The target, a purine-nucleoside phosphorylase from Agaricomycetes: MLGRFHPYEGHPLATVVYPIRLMKQIGVKSVIITNAAGSLNPSIKVGTIVVIQDHIALPNLTGLNPLLGPPVSPAHARFLPLSGAYSRSLRASVFRAAHTLGLKRDALAEGTYAWVSGPTYETPAEGRFLRAAGGDVVGMSTVPEVVTAHDEGLQVVVLSLVTNMVVIPDQYRSVREEVEAELAGQSIERPKTPTVSHEEVLAEGKRMGEVMQQLVEKVISGL

The starting design, a 65-residue minibinder: SEVVMVRFDDPEGRRRMYIIFVKHPNGDISAVLQSVHDDDDDEDAAEFAEEFMENLAERLRKKLQ

The site centred on a target strand, S30 to T34, which paired with the binder's third strand through backbone hydrogen bonds. On one side, the binder's second strand covered target P19, M23, I26 and V28. On the other, the binder's helix lay along the target helix running from G205 to S221.

All structures and binding changes described here were computed from predicted interfaces, and none was measured. Each mutant was compared with the parent sequence, meaning the best design up to that point. Residues belong to the binder unless marked as the target's.

The first mutant combined P11L, I29Y, Q34Y and S35W. I29 had rested against target G27 and V28, while the other three residues had only grazed the target. Predicted affinity was essentially unchanged, and the parent sequence was kept. Y29 added a contact with target I26 and a backbone hydrogen bond to target G27, and W35 leaned on target S141, but the extra contact brought no net benefit.

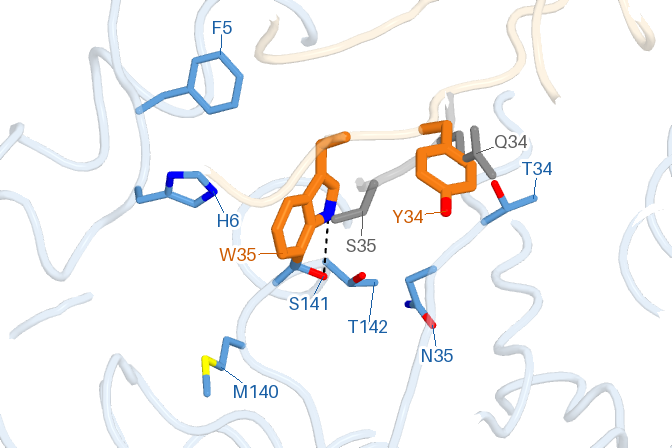
S35W and Q34Y near target T34, N35 and S141, with old side chains in gray, new ones in orange and target residues in blue. In every panel, a dashed line is a polar contact in that particular model; some don't hold up in repeat predictions, and the text doesn't count them.

F8Y, D9E and D10N altered the first strand, where only D10 had made contact, with target F5. They came with V32P, at a valine that had touched target I32, V216 and I220. The modelled interaction got much weaker. The binder sat differently, with E9 now pairing with target T34 and P32 making no lasting contact. Proline lacks a backbone NH and may have disrupted the third strand, though it was not tested alone.

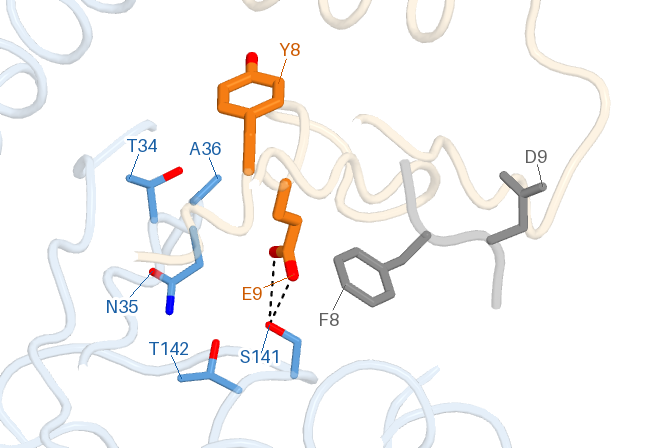
D9E and F8Y near target T34, N35 and S141, with the parent overlaid on the mutant's pose.

The next mutant carried L33W, D38V, R59E and K63M. L33 had touched target R4 and I33 within the strand pairing, D38 had met target Y8, and both R59 and K63 had lain against target E217. Predicted affinity decreased sharply, and the binder could not be placed reliably. Tryptophan may have crowded the paired strands, or E59 may have repelled target E217.

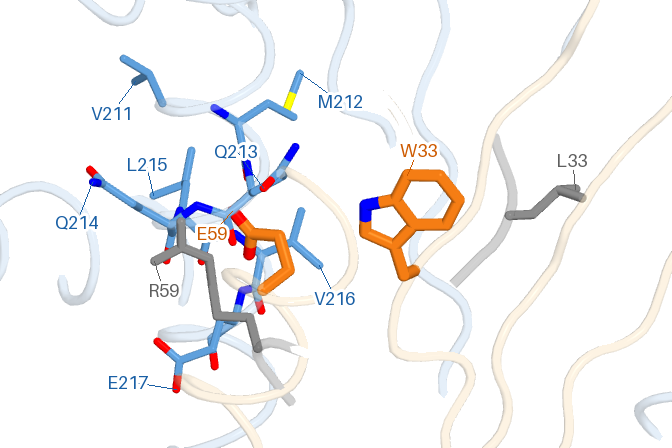
L33W and R59E overlaid on the parent's pose, with target Q213, Q214 and E217.

I29Y, A31Y, D38S and E51T were made together. I29 and A31 had paired with the target backbone, A31 also facing target M23 and V28. D38 had touched target Y8, and E51 had no steady partner. The set was expected to hurt badly and gave no dependable binding geometry. Since I29Y had been tolerated earlier, one plausible cause was a tyrosine forced into the small space at position 31.

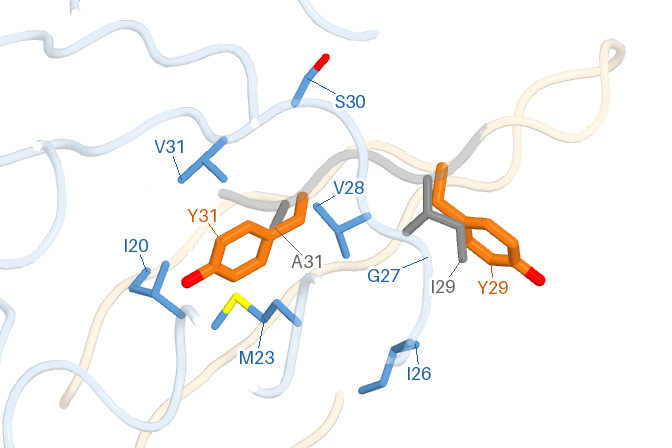
A31Y and I29Y beside target M23, I26, G27 and V28.

Another mutant changed the helix with E51A, L60W, K63H and L64Q. E51 had been free, L60 had touched target E217 and I220, K63 target E217, and L64 target S221. The modelled interaction got weaker. W60 kept the leucine's partners, but H63 and Q64 lost contact, and R59 traded target Q213 and Q214 for a salt bridge to target E217. The end of the helix probably sat less snugly.

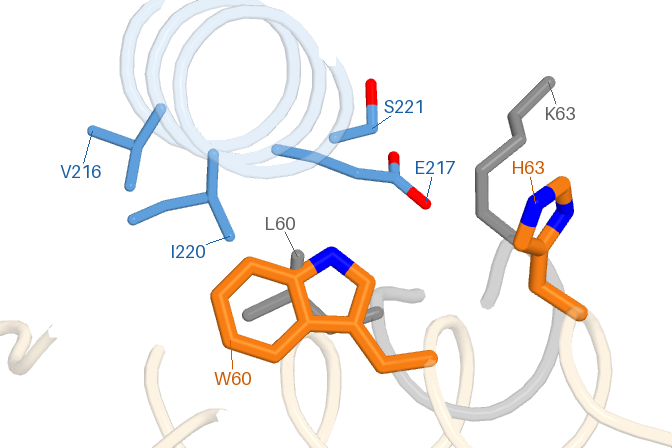
L60W and K63H opposite target E217, I220 and S221.

D9E was then tried alone, at a first-strand position with no stable target contact. Predicted affinity fell steeply, and no reliable complex emerged. The contacts did not explain why one extra methylene mattered so much, but the result meant that V32P need not have caused the earlier loss.

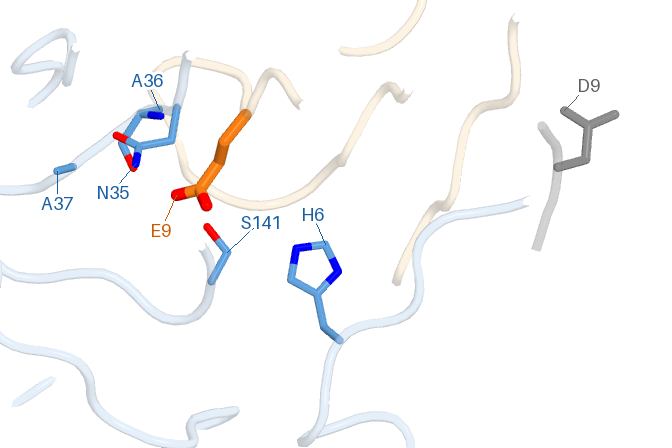
D9E overlaid on the parent's pose, near target N35, A36 and S141.

L33N replaced the leucine that had touched target R4 and I33 while its backbone bonded to target I32 and T34. This mutation was expected to hurt greatly, and it left the binder's placement uncertain. Asparagine is polar and a poor strand former, so it likely undermined both packing and pairing. Together with the L33W mutant, this suggested a preference for a medium-sized hydrophobic residue.

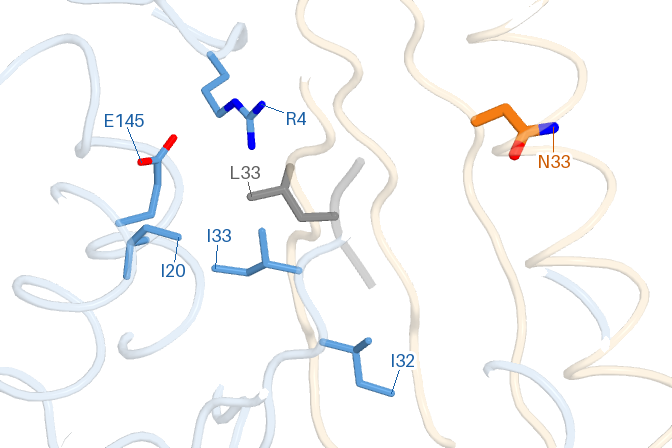
L33N overlaid on the parent's pose, among target R4, I32, I33 and E145.

Q34E, S35G, F52W and L60K came next. Q34 and S35 had only brushed the target, whereas F52 had lain on target G209, M212 and Q213, and L60 on target E217 and I220. The modelled interaction became far weaker, with no well-defined arrangement. Glycine may have loosened the strand, or the added bulk and charge may have spoiled the fit between helices.

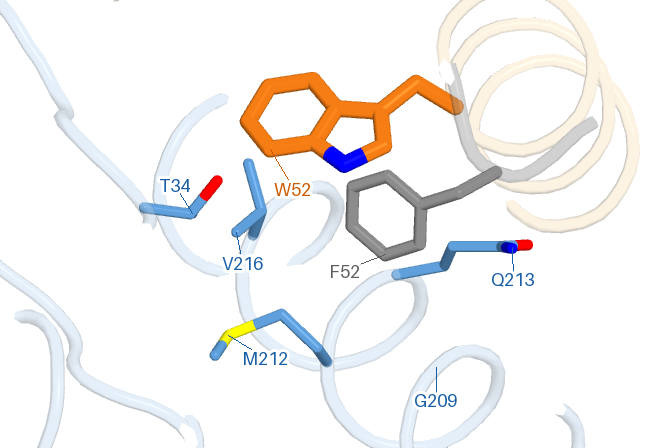
F52W overlaid on the parent's pose, against target G209, M212 and Q213.

M17Q changed a second-strand methionine that had rested on target R4 and P19. Predicted affinity increased greatly, and this mutant became the parent sequence. Q17 formed hydrogen bonds to target E145 and the backbone of target V16. The binder shifted, bringing D10 onto target T15 and I19 onto target P19, and letting Q34 bond to target T34. The amide probably satisfied polar groups that methionine, despite its similar length, could not.

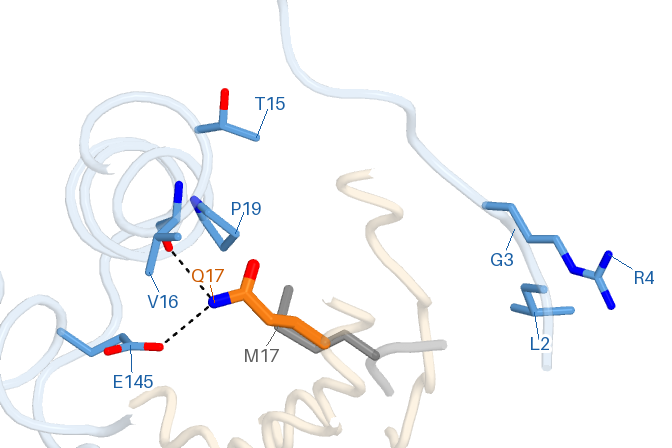
M17Q among target R4, V16, P19 and E145.

On that background came D10H, G13A, S30H and F48W. D10 had touched target T15, and F48 target G205 and K206, while S30 had made only glancing contacts and G13 no steady ones. The modelled interaction got stronger, and all four mutations were carried forward. H10 spread over target T15, V16 and P19, and A13 grazed target V16. H30 hydrogen-bonded to target S30 and touched target L223, while W48 bonded to the backbone of target G205. Rings that both pack and hydrogen-bond seemed to suit these sites, although no single mutation could be credited.

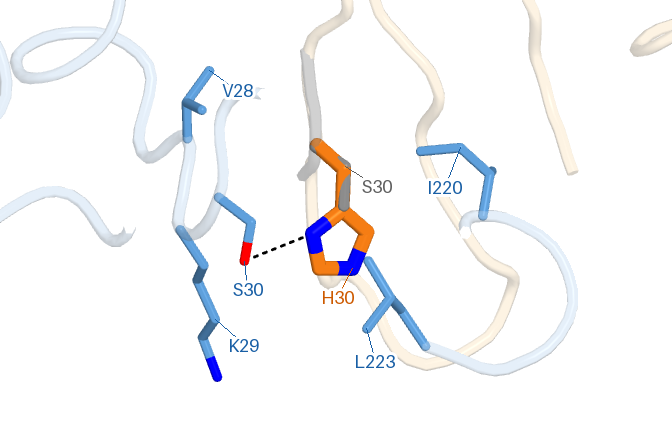
Binder S30H beside target S30, I220 and L223.

S35K replaced a serine that by now hydrogen-bonded to target E145. Predicted affinity decreased by a large margin. K35 made a backbone hydrogen bond with target T34 but no salt bridge to target E145, and H37 lost contact with target M140. Lysine was probably too long to take over the serine's bond. The earlier tolerance of S35W dated from before that bond had formed.

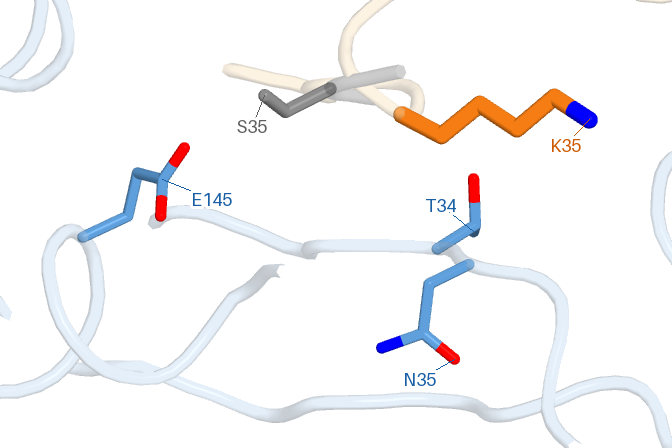
S35K near target T34, N35 and E145.

I19V shortened a side chain that lay against target M23. The modelled interaction stayed about as strong, and the parent sequence was retained. Valine still reached target M23, so the extra carbon of isoleucine appeared dispensable.

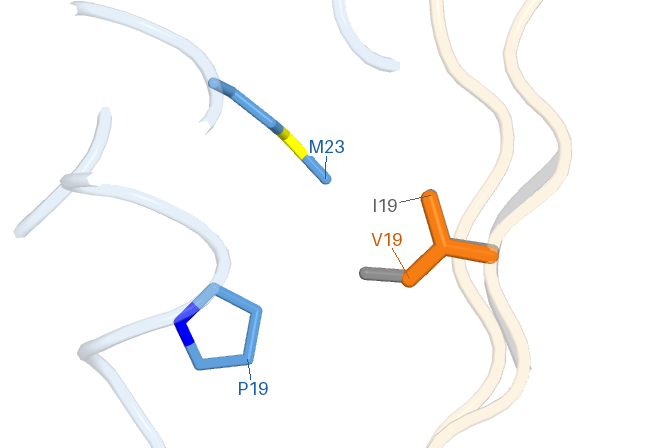
I19V next to target P19 and M23.

F21Y, H24R, A31K and F52N were combined. F21 had covered target M23, I26 and V28, and H24 had bonded to the backbone of target I220. A31 had faced target M23, and F52 target G209, M212 and Q213. Together they were expected to hurt severely. The binder moved to a different position, with Y21 bonding to target E217, K31 out of the strand pairing, and R24 and N52 disengaged. Putting charged or polar groups into hydrophobic contacts likely disfavored the original arrangement.

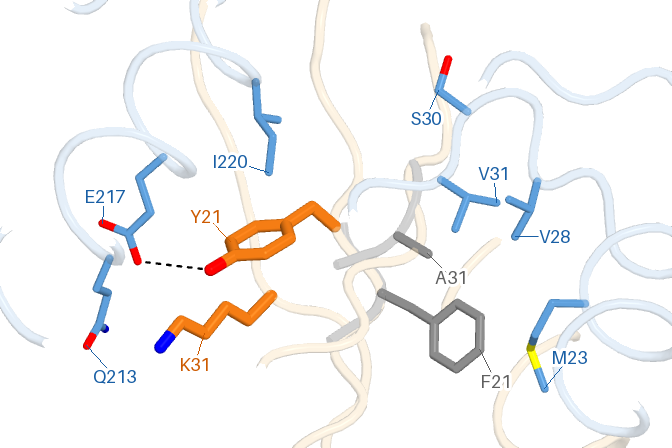
F21Y and A31K with target M23, V28, E217 and I220.

H24L exchanged the histidine that had both touched target I220 and bonded to its backbone. Predicted affinity held roughly level, and the mutation was not adopted. L24 settled against target L223 instead, suggesting that the hydrogen bond was either minor or offset by hydrophobic contact.

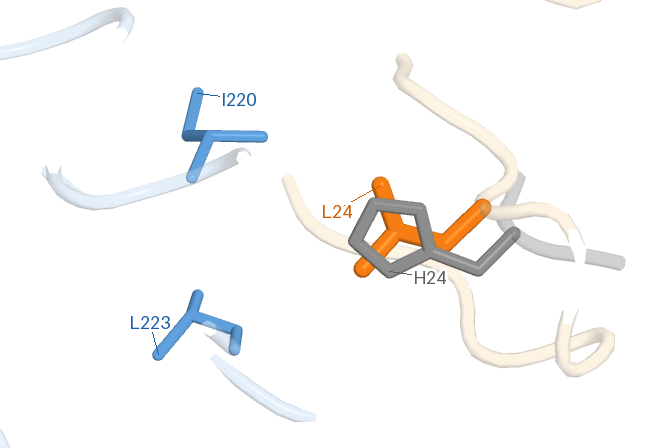
H24L beside target I220 and L223.

Another mutant carried F21A, S35A, A45T and L64I. F21 had covered the patch around target M23, S35 had bonded to target E145, L64 had touched target S221, and A45 had no steady partner. Predicted affinity decreased. A21 no longer reached the patch, A35 lost the hydrogen bond, I64 only skimmed target S221, and T45 stayed free. Losing the ring, the hydroxyl or both probably outweighed a new backbone bond between R7 and target G3.

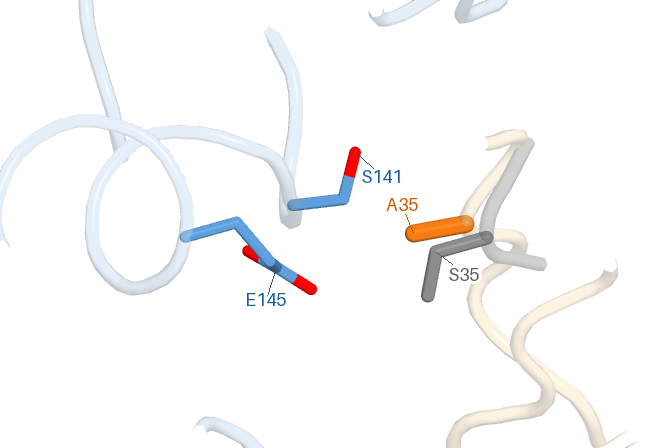
S35A near target S141 and E145.

A13M, F21K, V32M and R59Q were tried together. A13 had grazed target V16, and F21 had covered target M23, I26 and V28. V32 had touched target I32, V216 and I220, and R59 target Q213, Q214 and E217. The modelled interaction weakened. M13 gained contact with target P12 and V16, but K21 kept only target I26, M32 touched target T34 and I220, and Q59 barely reached the target helix. Poorer coverage of the hydrophobic surfaces was a likely contributor.

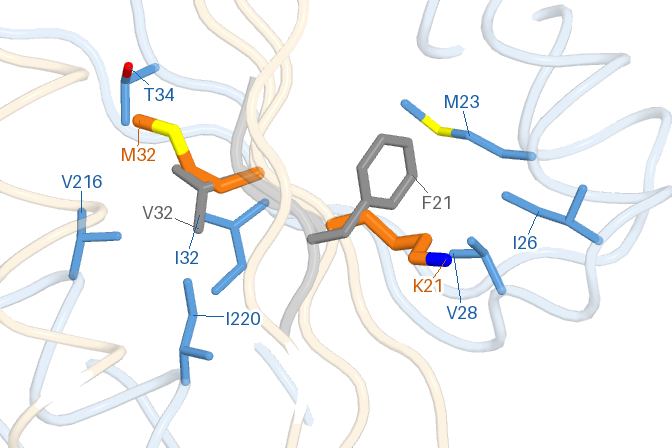
V32M and F21K with target M23, I26, V28, I32 and I220.

The best design carried M17Q, D10H, G13A, S30H and F48W, and its predicted affinity was far above that of the start: SEVVMVRFDHPEARRRQYIIFVKHPNGDIHAVLQSVHDDDDDEDAAEWAEEFMENLAERLRKKLQ

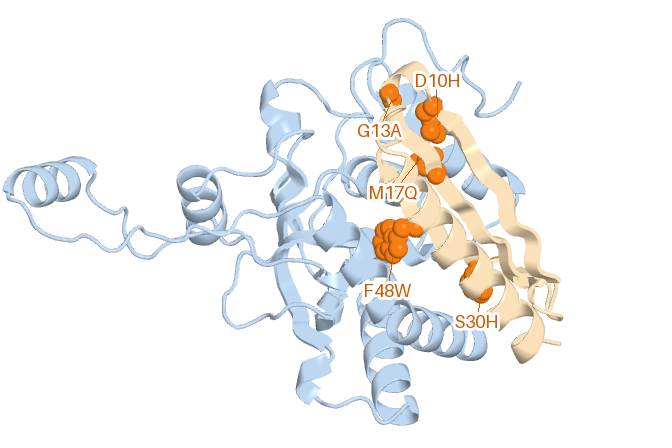
The whole final complex, with the target in pale blue, the binder in pale orange and side chains that differ from the start as orange spheres.

Overall, the predictions favored an intact strand pairing through binder positions 29 to 33, with a small residue at 31 and medium-sized hydrophobic ones at 32 and 33. They also favored an aromatic ring at 21 over target M23, I26 and V28, and a hydrophobic helix face of F52, L56 and L60, flanked by R59 and K63 near target E217. Most of these preferences were inferred from combined mutations. The clearest single-mutation evidence favored neutral hydrogen-bonding side chains facing target E145, namely glutamine at 17 and serine at 35. Histidines at 10 and 30 and tryptophan at 48 were favored as a group with A13, while 19 tolerated valine and 24 leucine. The predictions argued against glutamate at 9, asparagine at 33 and lysine at 35 and, less certainly, against proline in the pairing strand, bulk or charge at 31, and removal of the ring at 21.